Client: The target is the phosphoserine phosphatase RsbU N-terminal domain-containing protein from Nocardioides.

Target sequence: MAGDVTDPLERFRLDYAPLLLRHLARRDESGLQAAYQLGRRAMQESVGLLDVVRVHNDLFLEVLATVRHLDEVLDLTETASTLLIDLVASFEVAQRGFMDARRGAQPE

Starting antibody Fv, numbered sequentially along each chain: VH: EVQLVQSGAEVKKPGESLKISCKGSGYNFMLYSIGWVRQMPGKGLEWMGLIKPVDSDTEYSPSFQGQVTISADKSITTAYLQWSSLKASDTAMYYCARYPMVFPNSDESWGQGTLVTVSS VL: DIVMTQTPLSSPVTLGQPASISCRSSQSLVRRRGRILLSWLQQRPGQPPRLLIYEASYRYSGVPDRFSGSGAGTDFTLKISRVEAEDVGVYYCMQTKETPWTFGGGTKVEIK

Backbone model:
Amino acid sequence: MAGDVTDPLERFRLDYAPLLLRHLARRDESGLQAAYQLGRRAMQESVGLLDVVRVHNDLFLEVLATVRHLDEVLDLTETASTLLIDLVASFEVAQRGFMDARRGAQPE
Amino acid sequence: EVQLVQSGAEVKKPGESLKISCKGSGYNFMLYSIGWVRQMPGKGLEWMGLIKPVDSDTEYSPSFQGQVTISADKSITTAYLQWSSLKASDTAMYYCARYPMVFPNSDESWGQGTLVTVSS
Amino acid sequence: DIVMTQTPLSSPVTLGQPASISCRSSQSLVRRRGRILLSWLQQRPGQPPRLLIYEASYRYSGVPDRFSGSGAGTDFTLKISRVEAEDVGVYYCMQTKETPWTFGGGTKVEIK
Repeated sequence: MAGDVTDPLERFRLDYAPLLLRHLARRDESGLQAAYQLGRRAMQESVGLLDVVRVHNDLFLEVLATVRHLDEVLDLTETASTLLIDLVASFEVAQRGFMDARRGAQPE
Repeated sequence: EVQLVQSGAEVKKPGESLKISCKGSGYNFMLYSIGWVRQMPGKGLEWMGLIKPVDSDTEYSPSFQGQVTISADKSITTAYLQWSSLKASDTAMYYCARYPMVFPNSDESWGQGTLVTVSS
Repeated sequence: DIVMTQTPLSSPVTLGQPASISCRSSQSLVRRRGRILLSWLQQRPGQPPRLLIYEASYRYSGVPDRFSGSGAGTDFTLKISRVEAEDVGVYYCMQTKETPWTFGGGTKVEIK
């Protein structure tokens, strides 16, 4: 089901699914920067970190349901982890910036 | 419970356009590719191309590049095969099939076929 | 493009006797971890194709154990240990290692 394009979480889900599936199929670094930028956009649109991780996990579990060999599960999990790290990296950067701005902007 | 239901048989004249459909149900449409396969009367199977509905990425066999258009509408879990100008040599049975995107060899399901007859 | 060559074109078989179908690919179909990206399909008269064997040797769900697949690299075989009337049809090998995906030319199995 296509989500509501005005809903930031559904827009994220629609845009993340192709990145994850392509990354799992290619097993290379070609999608990592796109994942980072999508995480930035999601954060700027007030999508929460927990929602982003939940979308990743839900999609990944659906992919695992199609897998027939255990050693593929290990490989896919390693591959998915590299994308997830770049996806959520912007949340860490923003959290650091928020904490630094709080300290710098507050008079004692 | 996985089903691929194709649109009905078509009788057309050369030069006419046509769009046939393949509606998937009973599975997550976004995790699978949809391929199209031609079978000319009395002949074997020919892979025409595929679409990944998740991002509309489409690949064509060189033999069919520029001859047909493959598309999908994920909101109604449907893939399409389209001609802008049919030729008599397009007379054939057309099948859709689905394959997992990550491991295409591990599973596949086929539609019932759509017979297209193009005659003057 | 990976060329798939099937032999024979026609295999008339006495009911209850074995049948053997060969498929050769122009390139290795082996991918990482030794996975073989070769499928066998059956098309009964008037029906769409259906999957029989995936990864060269694994029977798909619901496929009788009289069907077996074997092979490695570029040379593959489908065997039917005892042909039954419902096995009449055309059999195709198919590779999914790289696009364009390609089929063998088909082998017609029929009762003589």

Consultant: Every structure and binding outcome here is computed rather than measured.

Client: What comes of the first trial, heavy-chain M101->V and S106->T in CDR-H3?

Consultant: The pair is predicted to strengthen binding and becomes the incumbent. Valine largely gives up methionine's contact with target L21, while threonine, like serine, rests against target R68 and makes a backbone hydrogen bond to it. These contacts don't explain the gain.

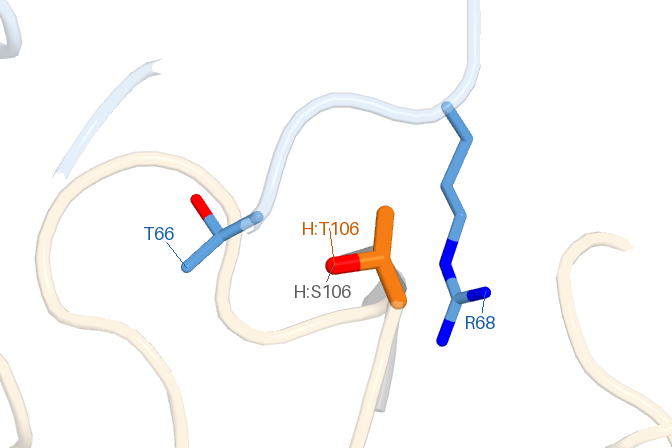
Heavy-chain S106->T beside target T66 and R68, with the old side chain gray, the new one orange and the target blue. Throughout, dashed lines are the polar contacts of just the one model drawn; only those that persist from model to model count as bonds in the text.

Client: What about heavy-chain V102->M with light-chain R35->N and E55->Y?

Consultant: Predicted binding hardly changes, so the incumbent stays. Methionine keeps valine's contact with target L24 and trades V63 for L21 and L76. Asparagine loses arginine's salt bridges to target D71 and E72, while tyrosine hydrogen-bonds to target E72 in place of H69. Gains and losses may cancel.

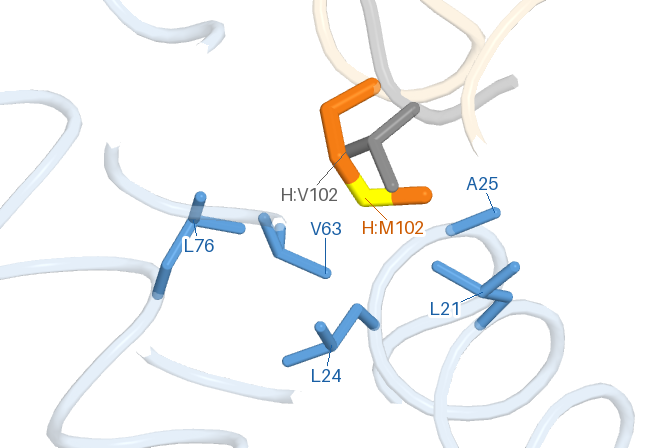
Heavy-chain V102->M among target L21, L24, V63 and L76.

Client: And heavy-chain N28->R with light-chain R31->H?

Consultant: The calculation has no real preference, and neither swap is kept. In CDR-H1, arginine turns a hydrogen bond with target E62 into a salt bridge, to no evident benefit. Light-chain position 31 has no steady contact either way.

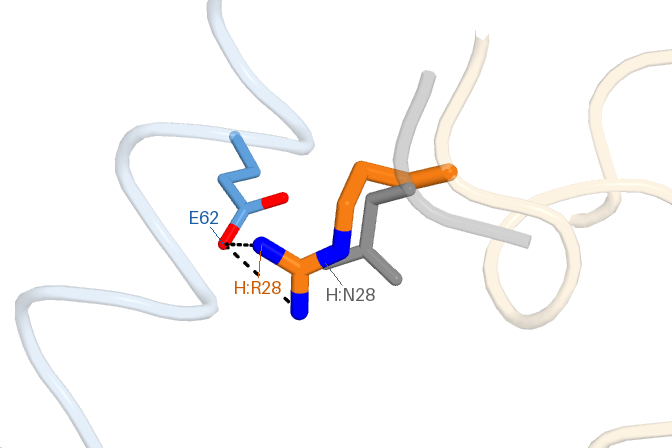
Heavy-chain N28->R beside target E62.

Client: How do heavy-chain L31->W and D55->L fare with light-chain R35->Q?

Consultant: They are disfavored by the calculation. Tryptophan extends leucine's contacts to target L59 and V63, but the new leucine in CDR-H2 loses the salt bridge to target R22, and glutamine loses those to target D71 and E72. Extra packing may not repay the lost charge pairing.

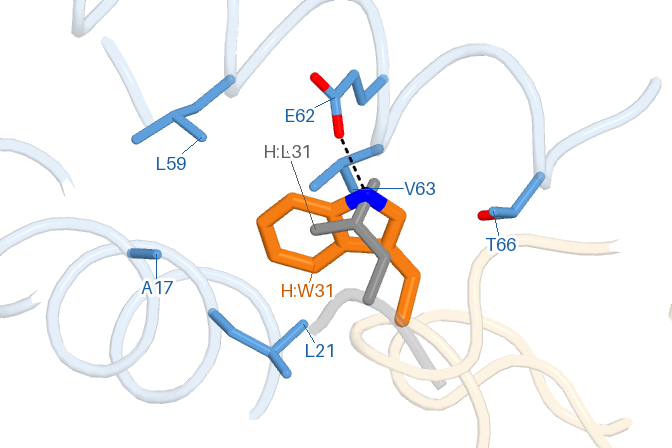
Heavy-chain L31->W among target L21, L59, E62 and V63.

Client: What about heavy-chain M30->I and F103->S with light-chain R33->L?

Consultant: The calculation favors this set, making it the incumbent. In CDR-L1, leucine replaces a salt bridge to target D71 with packing along D71, E72 and D75. Isoleucine, like methionine, only grazes the target. Serine gives up phenylalanine's packing against target V67, E72 and L76, but heavy-chain V102 now reaches L76. The loops may settle better, though no single swap can take the credit.

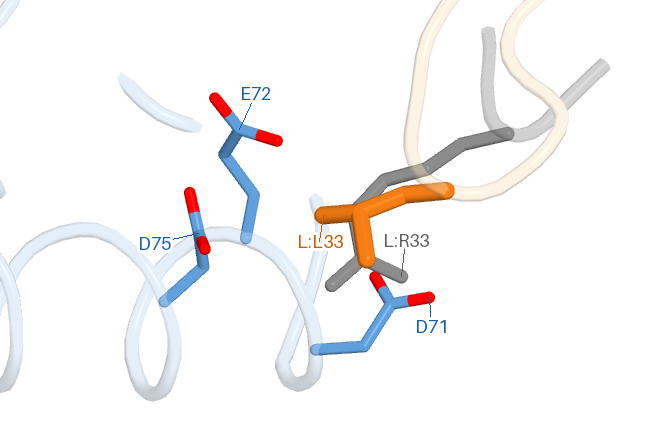
Light-chain R33->L beside target D71, E72 and D75.

Client: And heavy-chain N28->G and Y32->I with light-chain R35->Y?

Consultant: Binding is predicted to weaken. Glycine loses the hydrogen bond to target E62, isoleucine loses a faint touch on T66, and tyrosine replaces the D71 salt bridge with a hydrogen bond. Heavy-chain V54 and V102 also lose some hydrophobic contacts, so the cost may be shared.

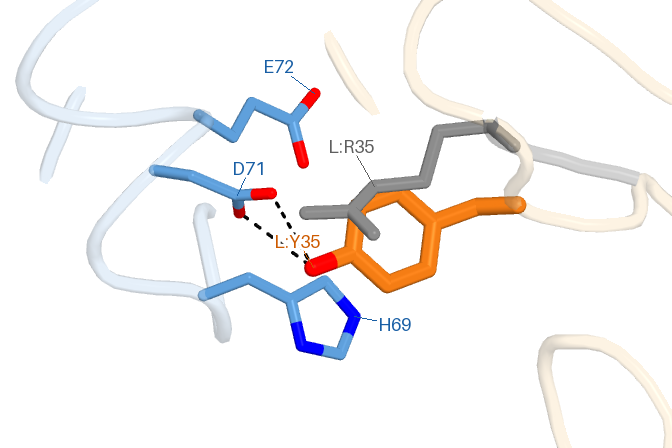
Light-chain R35->Y beside target H69, D71 and E72.

Client: What happens on reverting with heavy-chain T106->S and light-chain L33->R?

Consultant: Computed binding stays about level, and the incumbent holds. Serine keeps the contacts with target R68 and adds a hydrogen bond to the T66 backbone, while arginine pairs with target D75. Unless their effects offset, neither position alone seems to explain the earlier gains.

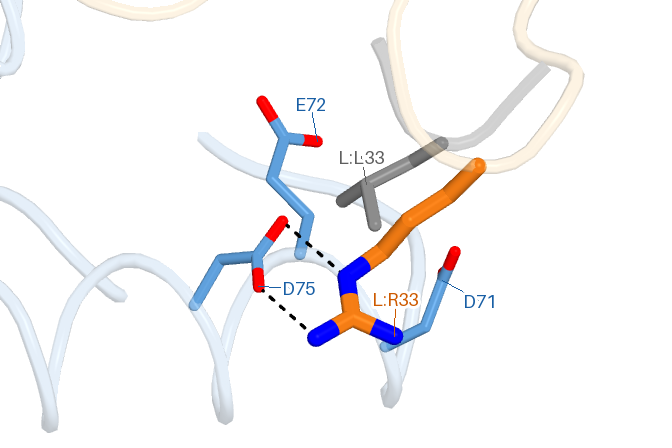
Light-chain L33->R beside target D71, E72 and D75.

Client: How about heavy-chain T106->Y with light-chain R35->K?

Consultant: This trial is neither favored nor disfavored. Tyrosine still engages target R68 and also lies against V67. Lysine preserves the positive charge and the salt bridge to target D71, so both swaps plausibly fill the old roles.

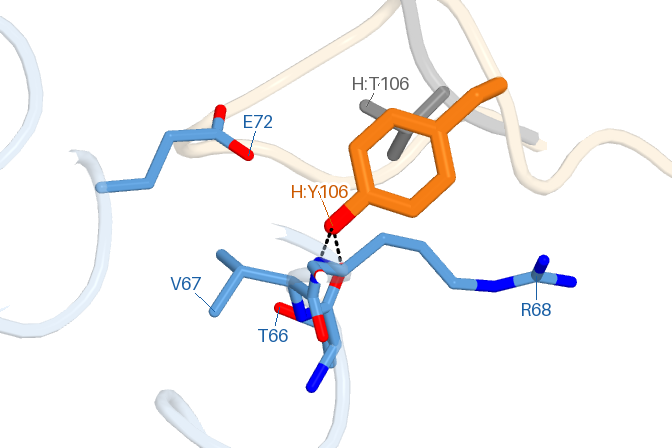
Heavy-chain T106->Y near target T66, V67, R68 and E72.

Client: And light-chain L33->R with R35->H?

Consultant: No clear change in binding is predicted. Arginine gains a salt bridge to target D75 but lacks leucine's contact with E72. Histidine stays against target H69 and holds D71 through a hydrogen bond instead of a salt bridge, perhaps an even trade overall.

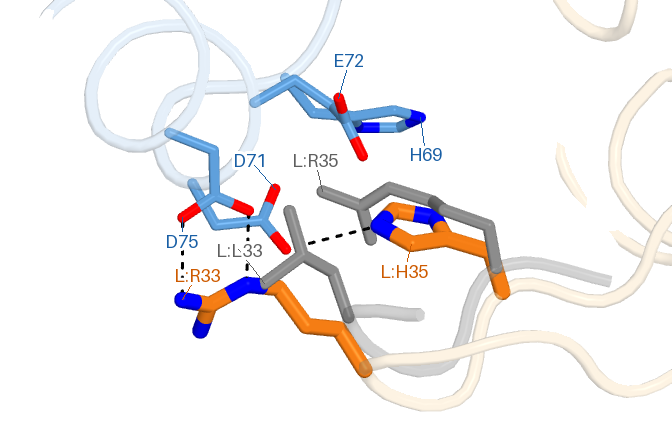
Light-chain L33->R and R35->H near target H69, D71, E72 and D75.

Client: What if light-chain R35->H comes with heavy-chain T106->S?

Consultant: The calculation again gives a near tie. Serine retains threonine's hold on target R68, and histidine meets target H69 and E72 while hydrogen-bonding to D71. A salt bridge from light-chain position 35 therefore looks dispensable.

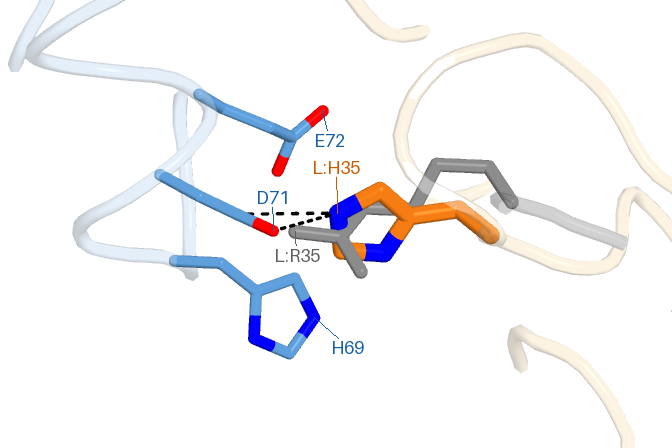
Light-chain R35->H beside target H69, D71 and E72.

Client: What do light-chain Y54->W and Y60->L do?

Consultant: They leave predicted binding much the same and are not carried forward. Tryptophan, in the framework, extends tyrosine's contact with target R68 to H69, apparently adding little. The CDR-L2 position only brushes target R68, whether tyrosine or leucine.

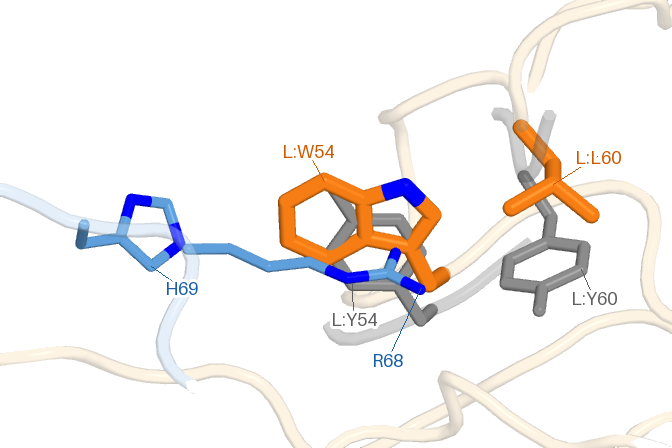
Light-chain Y54->W and Y60->L beside target R68 and H69.

Client: And heavy-chain S103->Y with light-chain Y58->Q?

Consultant: The result is about even with the incumbent. Tyrosine restores aromatic packing against target V67, E72 and L76, while glutamine in CDR-L2 loses contact with target H69. One may offset the other, or both may matter little.

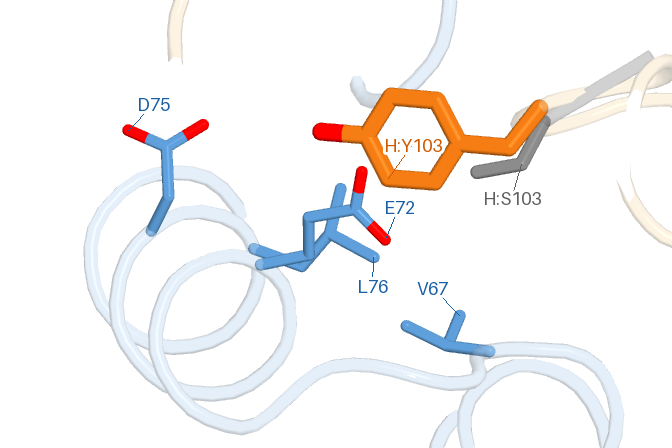
Heavy-chain S103->Y among target V67, E72, D75 and L76.

Client: How about heavy-chain I30->L with light-chain R32->M?

Consultant: This pair is predicted to weaken binding sharply. Leucine, like isoleucine, only skims the target. Methionine removes the CDR-L1 arginine's salt bridges to target E72 and D75, and neighboring light-chain L33 loses contact with D75. Losing that charge pairing is the likelier cause, even though the arginine sits near the like-charged target R27, but the swap is not isolated.

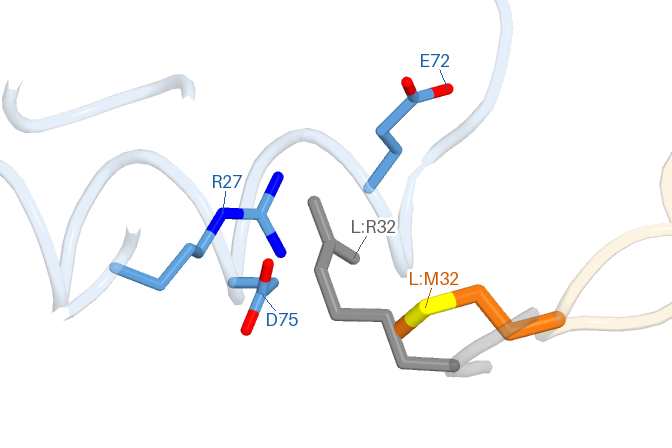
Light-chain R32->M near target R27, E72 and D75.

Client: What about heavy-chain L31->Y and T106->Y?

Consultant: The calculation disfavors them. Heavy-chain Y31 adds contact with target V63 and a hydrogen bond to the L59 backbone, while heavy-chain Y106 touches target R68 without threonine's hydrogen bond. Since the latter tyrosine is tolerated in an earlier trial, where it does bond to R68, the cost may lie in that missing bond or in bulk at heavy-chain position 31.

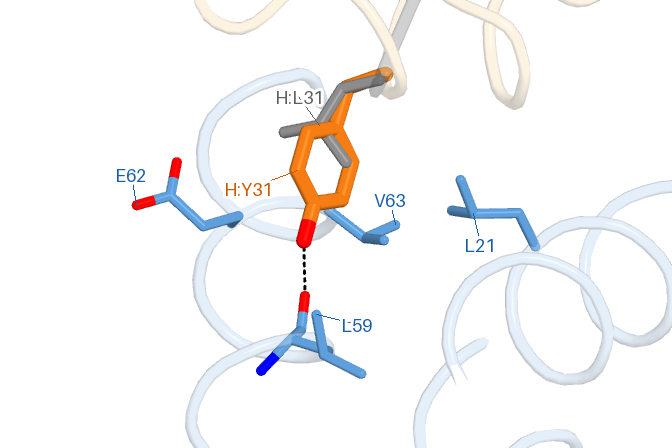
Heavy-chain L31->Y among target L21, L59, E62 and V63.

Client: And heavy-chain Y32->S and D55->W with light-chain Y54->W?

Consultant: Weaker binding is predicted. Heavy-chain W55 spreads over target P18, L21 and R22 but cannot keep aspartate's salt bridge, although heavy-chain D57 now pairs with R22. Serine loses a glancing contact with target T66, and light-chain W54 stays against target R68. Heavy-chain T106 also loses its hydrogen bond to R68, so the cause may extend beyond the swapped sites.

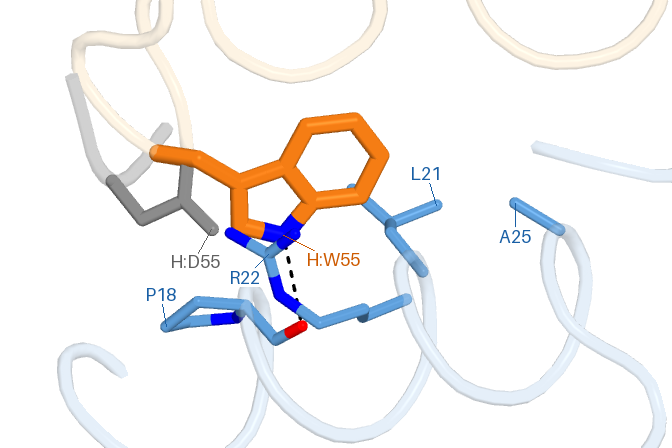
Heavy-chain D55->W beside target P18, L21, R22 and A25.

Client: Which design is best overall?

Consultant: The incumbent from the fifth trial, carrying heavy-chain M30->I, M101->V, F103->S and S106->T with light-chain R33->L. It is strongly favored over the start, and its interface is predicted with confidence.

Final sequence: VH: EVQLVQSGAEVKKPGESLKISCKGSGYNFILYSIGWVRQMPGKGLEWMGLIKPVDSDTEYSPSFQGQVTISADKSITTAYLQWSSLKASDTAMYYCARYPVVSPNTDESWGQGTLVTVSS VL: DIVMTQTPLSSPVTLGQPASISCRSSQSLVRRLGRILLSWLQQRPGQPPRLLIYEASYRYSGVPDRFSGSGAGTDFTLKISRVEAEDVGVYYCMQTKETPWTFGGGTKVEIK

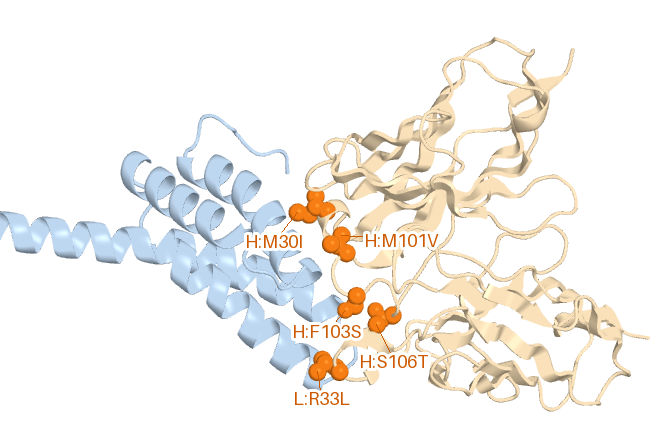
The final complex, with the target pale blue, the binder pale orange and side chains that differ from the start as orange spheres.

Client: What does this target want from a binder?

Consultant: The swaps come in groups, so these preferences are inferred. Most clearly, the predictions favor a positive side chain at light-chain position 32, facing target E72 and D75. Along that acidic helix, light-chain position 33 accepts leucine or arginine, and 35 accepts arginine, lysine or histidine.

On the target's hydrophobic helical surface, the favored design uses modest aliphatic side chains, heavy-chain L31, V54 and V102. Polar partners flank them, with heavy-chain N28 meeting target E62 and heavy-chain D55 meeting target R22. The target loop at R68 and H69 takes a backbone hydrogen bond from heavy-chain T106 and contacts from light-chain Y54, E55 and Y58.

The predictions disfavor combinations that remove the charge of light-chain R32, make heavy-chain D55 hydrophobic, shrink heavy-chain Y32 or put a large aromatic at heavy-chain position 31. More contact alone does not reliably strengthen predicted binding.